Side-chain replacements in a minibinder for an Apea-like HEPN domain

The target is a bacterial Apea-like HEPN domain-containing protein. Its site is a mostly helical surface, rich in aromatic and aliphatic side chains and bordered by charged ones. All structures and binding effects here are computed estimates, with no experimental test behind them.

Target sequence: MVEKPKSASEAWLEARAPGFQDLPNDDRRAIFDFAFLWSLFEAEIMEANARVDRITEKVDAWAGSDMLGADLYDAELAYFRDRYFANGELTYHYPFLDLRKYDHPDLVEAVIRGANNDPRDRILTLLMIVWRLRNNLFHGAKWAYQIKGQRDNFTQANAVLMRVLERHGGLA

Starting minibinder, 72 residues: MELYTLEEIEAMTDDELSEENFAYSMAKARLDDEEDAEEDAERLLSPDSPQGKNAKAVFRELYRRFLEDLAR

Folding the sequences together gives this model.
Amino acid sequence: MVEKPKSASEAWLEARAPGFQDLPNDDRRAIFDFAFLWSLFEAEIMEANARVDRITEKVDAWAGSDMLGADLYDAELAYFRDRYFANGELTYHYPFLDLRKYDHPDLVEAVIRGANNDPRDRILTLLMIVWRLRNNLFHGAKWAYQIKGQRDNFTQANAVLMRVLERHGGLA
Amino acid sequence: MELYTLEEIEAMTDDELSEENFAYSMAKARLDDEEDAEEDAERLLSPDSPQGKNAKAVFRELYRRFLEDLAR
């Protein structure tokens, strides 16, 4: 059986993300969709590279214009709450978000614990989780095990991004 | 990362384009973390560089296909 020559992108990924090529097709598709949807979110919503202060500014603008639509994201929030908080405690998955001091870590924790249900804070928390998944994926490529078994995370992150783009984007 | 003509990009499958876009996205994100590599990565991924122009073309073709799928 003749295999296709490896593209430069495939060779680059093998060198920097060991095990990526071994991921099932559905896992790889979710990750590829995430990279695309994040780029589209930057282009259509942020209109520049996304940063925490820019994301915060946009969420506050949506709150100020009564455009949050927080209840639309209930399924995705429930997924991340179940992943990160169980049996009255943060799960072992939670530290792997690697929230930095600028990523609103106390707010994210309060929302994840169910202690804060403010609509603005729920949306901001979802976008901070998506932001951390993006940074951990793109910056942490050396840890290919962070990619394995992560399809559900990226499926849910993609759903958040698609809802944001549908509600706040200028897509025709 | 390999450079492609516009014709080659337009001929790529969705999966090939997605892989190229992911590789560019990873390379761009690593700029923010690696101070020693920042200078070289900025040159490689600048909008005016061959790699930067290619990354933009790949993203534009994915975006065009995404809009076609929405229109169906």

At the start, binder helix 2 sets Phe22 among target Leu13, Phe20, Ile31, Phe32, Ala35 and Phe138, while binder helix 4 lies across target Phe36 and Leu40. Each step modifies the parent sequence, meaning the best design so far.

Step 1. Y63K scores far above the starting design and is carried forward. On binder helix 4, Tyr63 touches target Leu40 and Leu171 and hydrogen-bonds to Glu44. Lysine keeps the Leu40 contact and forms a salt bridge with Glu44, while binder Leu67 takes up Leu171. Lysine probably suits this spot because its methylene chain can cover a nonpolar surface while its amine reaches the acid.

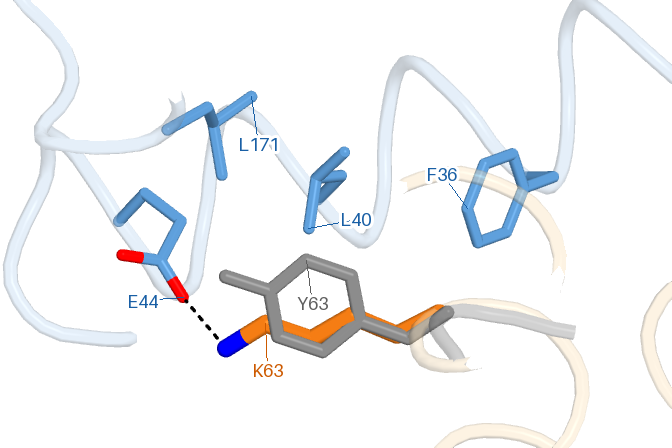
Y63K beside target Phe36, Leu40, Glu44 and Leu171, with the old side chain gray, the new one orange and target residues blue. In every panel, a dashed line is a polar contact in that particular model; some don't hold up in repeat predictions, and the text doesn't count them.

Step 2. E2S+F22H is predicted to be severely damaging. The binder shifts, and its His22 only grazes target Ser9, leaving the hydrophobic pocket that phenylalanine fills. Binder Ser2 also loses the glutamate's contact with target Ala8. The cost of burying a polar imidazole is a likely cause, although neither replacement is tested alone.

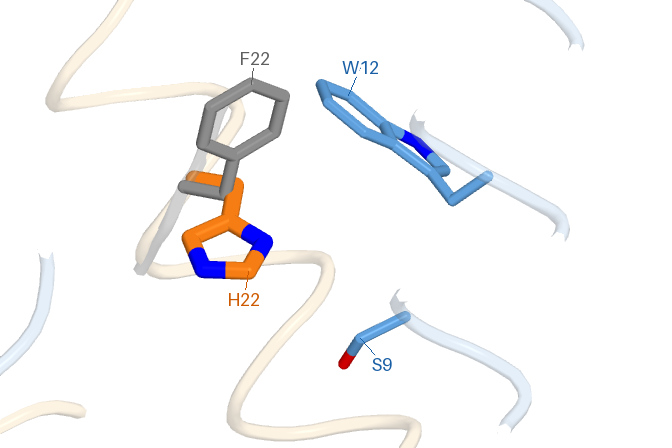
F22H near target Ser9 and Trp12, with the old binder superimposed on the new pose.

Step 3. A27V+R30W scores level with the parent sequence and is not adopted. Binder Val27 rests on target Trp12, as alanine does. Binder Trp30 exchanges arginine's hydrogen bonds to the backbone of target Arg16 and Phe138 for contact with Trp12 and His139. The new ring packing may offset the lost polar bonds.

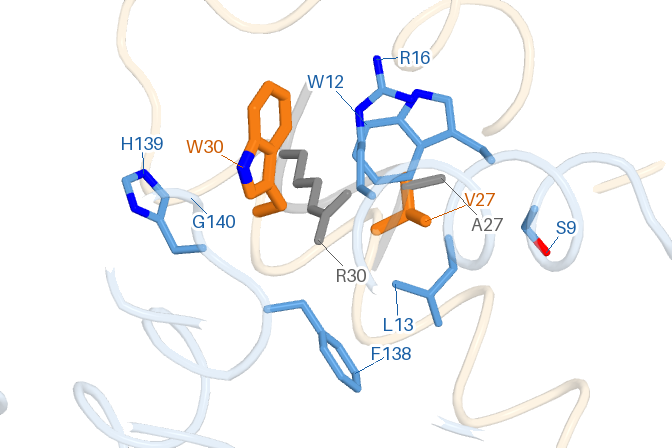
A27V+R30W with target residues including Trp12, Arg16, Phe138 and His139.

Step 4. With E20N+N21D, the design scores far below the parent sequence. Binder Glu20 hydrogen-bonds to target Ser9, which the shorter, neutral asparagine hardly reaches. Binder position 21 stays at the margin of target Ala35 and Phe36 but now carries a charge. Either the lost bond or a carboxylate beside nonpolar groups could be responsible.

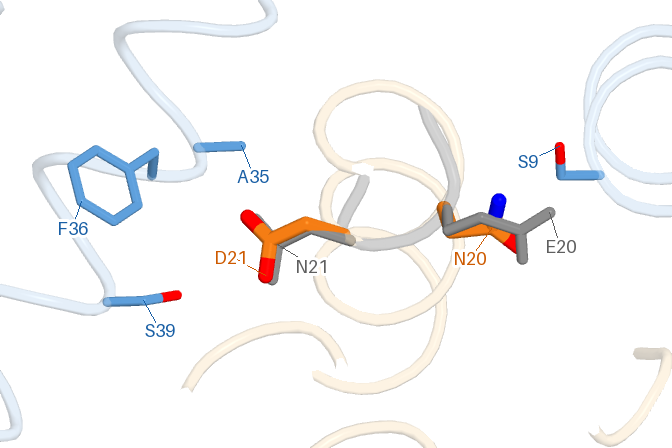
E20N+N21D near target Ser9, Ala35, Phe36 and Ser39.

Step 5. E19R+D33N is predicted to be advantageous, and both replacements enter the parent sequence. Binder Glu19 sits near the like charge of target Glu10, whereas arginine forms a salt bridge with it and still lies against Phe32. Binder Asn33 loses aspartate's hydrogen bond to target His139. Turning repulsion into attraction is the more plausible explanation, but the two effects are not separated.

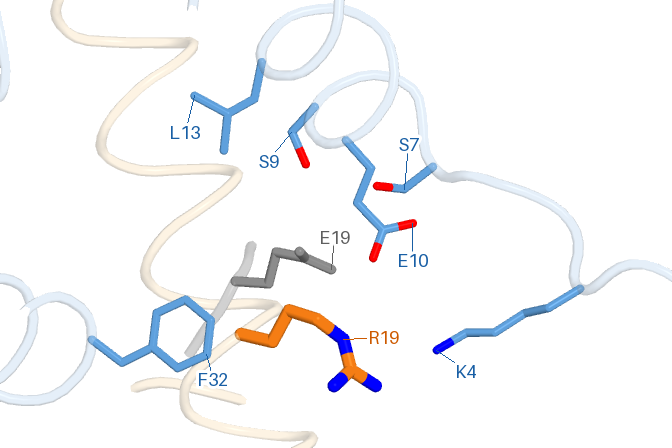
E19R among target residues including Glu10, Leu13 and Phe32.

Step 6. D15E+L45F is predicted to be tolerated without benefit, so the parent sequence stands. Binder Asp15 only skims target Arg29 and Phe32, while the longer glutamate makes a salt bridge with Arg28. Binder position 45 moves from target Ser9 to Trp12. Losses elsewhere, including binder Met26's contact with target Leu137, may cancel any gain.

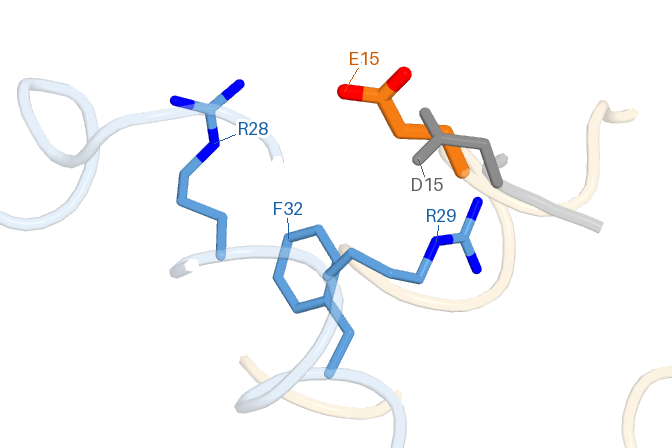
D15E beside target Arg28, Arg29 and Phe32.

Step 7. The Y24H+L31E variant scores far below the parent sequence. Before the change, binder Tyr24 touches target Ser9 and binder Leu31 touches target Trp12. Afterward the binder cannot be placed reliably, so its new contacts are unknown. Putting a charge in place of leucine beside the indole ring may be costly.

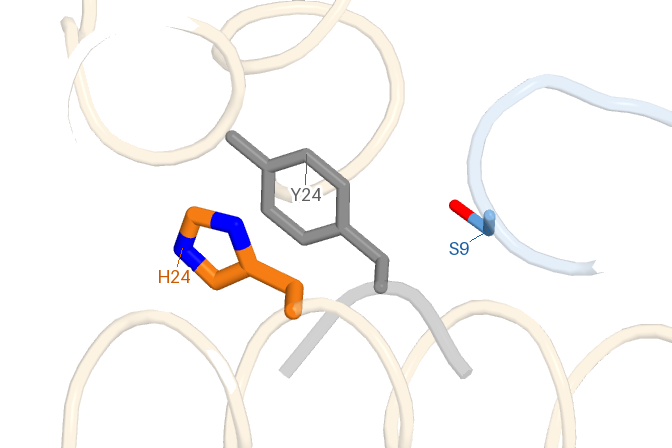
Y24H shown with target Ser9.

Step 8. Y24H+L70F scores below the parent sequence. Binder His24 does not maintain tyrosine's contact with target Ser9, and binder Phe70 loses leucine's contacts with target Glu166 and Leu171. Both variants containing His24 fall behind, which suggests a preference for tyrosine, though each carries a second replacement that could explain its result.

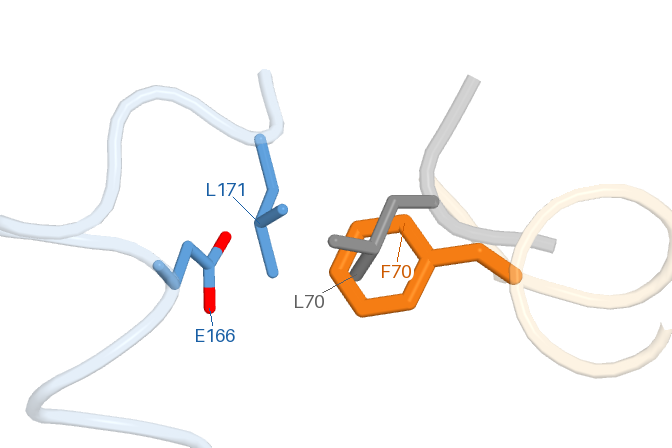
L70F near target Glu166 and Leu171.

Step 9. K28M+Q51R scores above the parent sequence and takes its place. Binder Lys28 has no stable target contact in the parent, and methionine makes none either. Binder Arg51 gives up glutamine's hydrogen bond to target Ser9. Nearby packing rearranges, with binder Arg19 meeting target Leu13, but the contacts do not explain the gain.

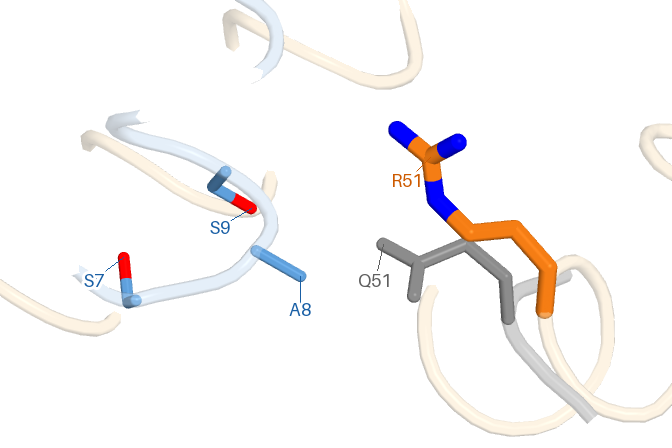
Q51R near target Ser7, Ala8 and Ser9.

Step 10. A27L, made alone, is predicted to be damaging. Both alanine and leucine at binder position 27 touch target Trp12, so the extra bulk finds no new partner. Since valine is tolerated alongside Trp30 in step 3, there may be room for a modest enlargement but not for leucine's longer reach.

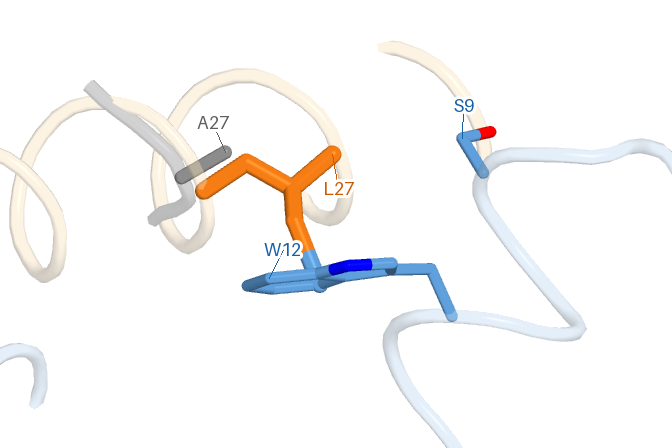
A27L beside target Ser9 and Trp12.

Step 11. For D15E+F59N, the predicted damage is large. Binder Phe59 covers target Phe36, Ser39 and Leu40 in the parent, whereas the variant yields no dependable model of the complex. D15E is tolerated in step 6, so suspicion falls on exchanging a broad hydrophobic ring for a small polar amide.

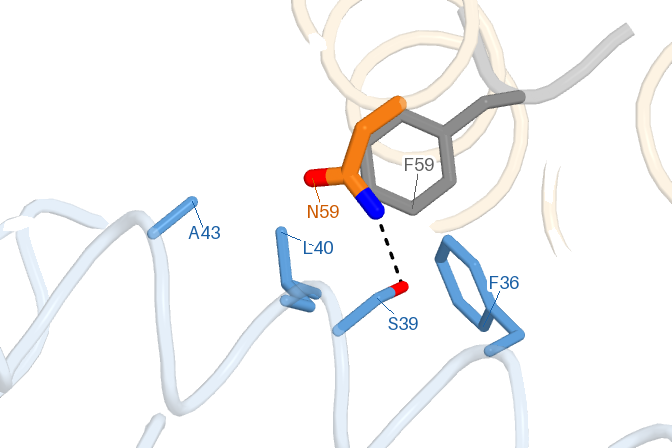
F59N with target Phe36, Ser39, Leu40 and Ala43.

Step 12. E20A+F22M scores far below the parent sequence. Binder Ala20 cannot make glutamate's hydrogen bond to target Ser9. Binder Met22 retains most of the pocket contacts but misses target Phe20. A flexible methionine may fit less snugly, though the similar drop in step 4 also points toward the loss of binder Glu20.

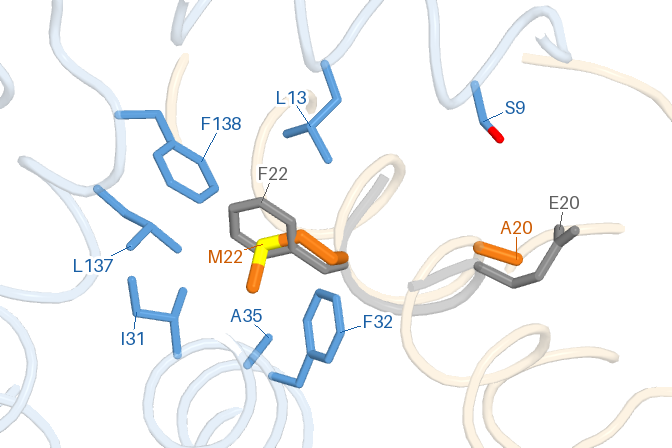
E20A+F22M with target residues including Ser9, Leu13, Phe32 and Phe138.

Step 13. Together, A27G+A29L is predicted to be damaging. Binder Gly27 nearly loses touch with target Trp12, and binder Leu29 fails to keep alanine's contact with target Phe138. Glycine removes a packing methyl and tends to loosen helices, while leucine may be too large for its position. Either could contribute.

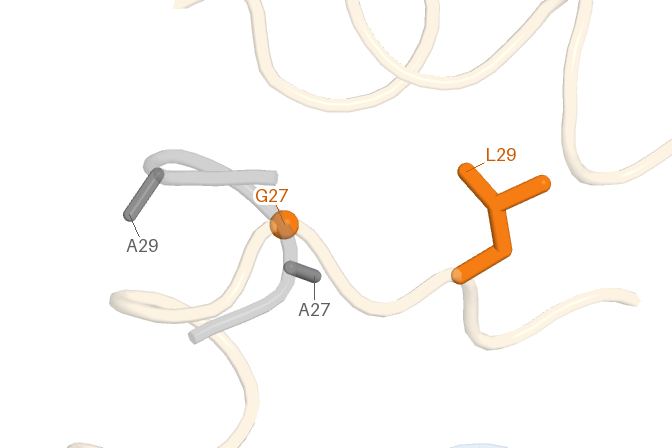
A27G+A29L, with the old binder superimposed on the new pose and no target residue near enough to draw.

Step 14. F22L+R30A scores about the same as the parent sequence, which is retained. Binder Leu22 loses target Ile31 and Leu137 but still meets Leu13, Phe20, Phe32, Ala35 and Phe138, so the pocket apparently accepts a branched aliphatic group. Binder Ala30 gives up arginine's hydrogen bonds to the target backbone, which seem dispensable, as in step 3.

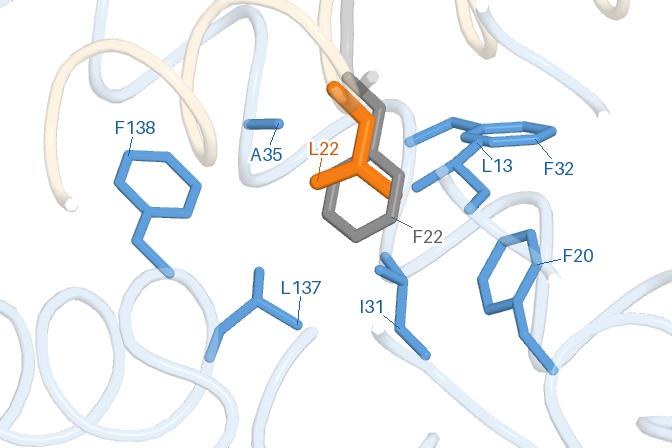
F22L among target Leu13, Phe20, Ile31, Phe32, Ala35, Leu137 and Phe138.

Step 15. On its own, F66V scores far below the parent sequence. Binder Phe66 spans target Phe36, Leu37, Leu40 and Met162, of which valine reaches only Phe36. Hydrophobicity alone appears insufficient here, probably because the side chain must be large enough to cover the patch.

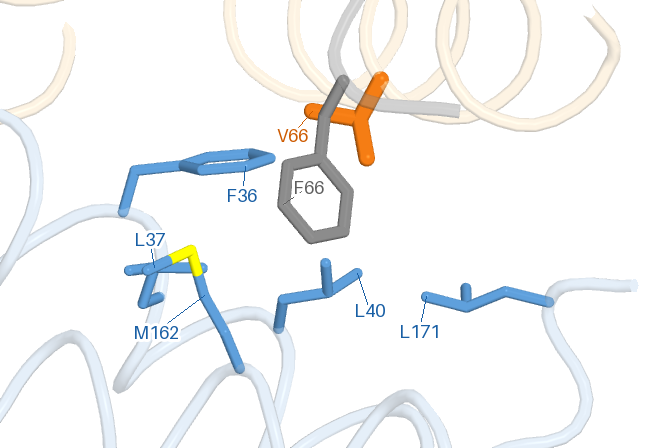
F66V with target Phe36, Leu37, Leu40, Met162 and Leu171.

Step 16. A29G is predicted to be tolerated, with no gain, and is not carried forward. Binder Ala29 rests against target Phe138, whereas glycine forms a hydrogen bond from its backbone to target His139. Binder Asn33 also bonds to that histidine's backbone. These polar contacts may compensate for the missing methyl.

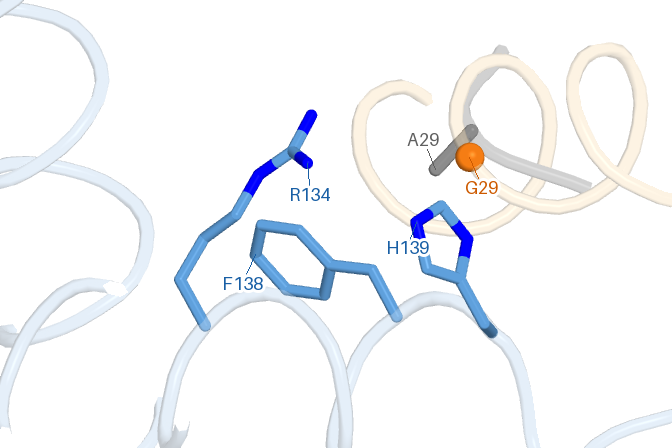
A29G beside target Arg134, Phe138 and His139.

The best design is the one from step 9, carrying E19R+K28M+D33N+Q51R+Y63K. It scores far above the start, and its interface is modeled with confidence.

Final sequence: MELYTLEEIEAMTDDELSRENFAYSMAMARLDNEEDAEEDAERLLSPDSPRGKNAKAVFRELKRRFLEDLAR

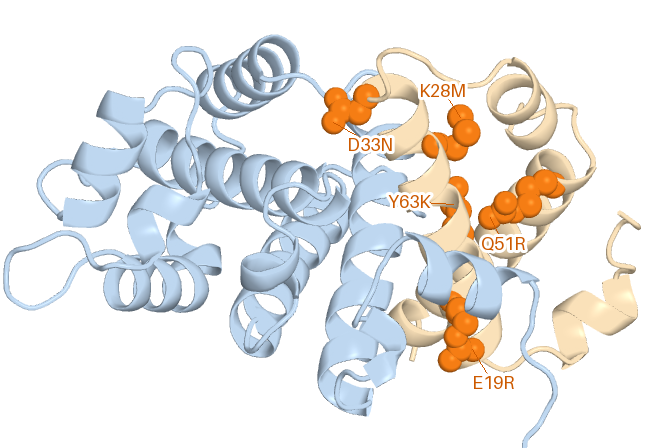
The whole final complex, with the target pale blue, the binder pale orange and side chains that differ from the start as orange spheres.

The predictions favor a binder that covers two hydrophobic areas of this target. Binder position 22 needs a sizable nonpolar side chain for the pocket around target Leu13, Phe20, Phe32 and Phe138, with phenylalanine or apparently leucine serving. On binder helix 4, the large rings of Phe66 and probably Phe59 are favored over target Phe36 and Leu40.

At the edges, the predictions favor positive charges facing target acids, most clearly binder Lys63 against target Glu44 and probably binder Arg19 near target Glu10. They also favor a small side chain at binder position 27, against target Trp12, and alanine or glycine at binder position 29, while binder position 30 is permissive.

The clearest changes to avoid in the binder are shrinking Phe66 and placing leucine at position 27. Paired replacements also argue, less firmly, against polar groups at binder positions 22, 31 and 59, and against giving up Glu20 or Tyr24.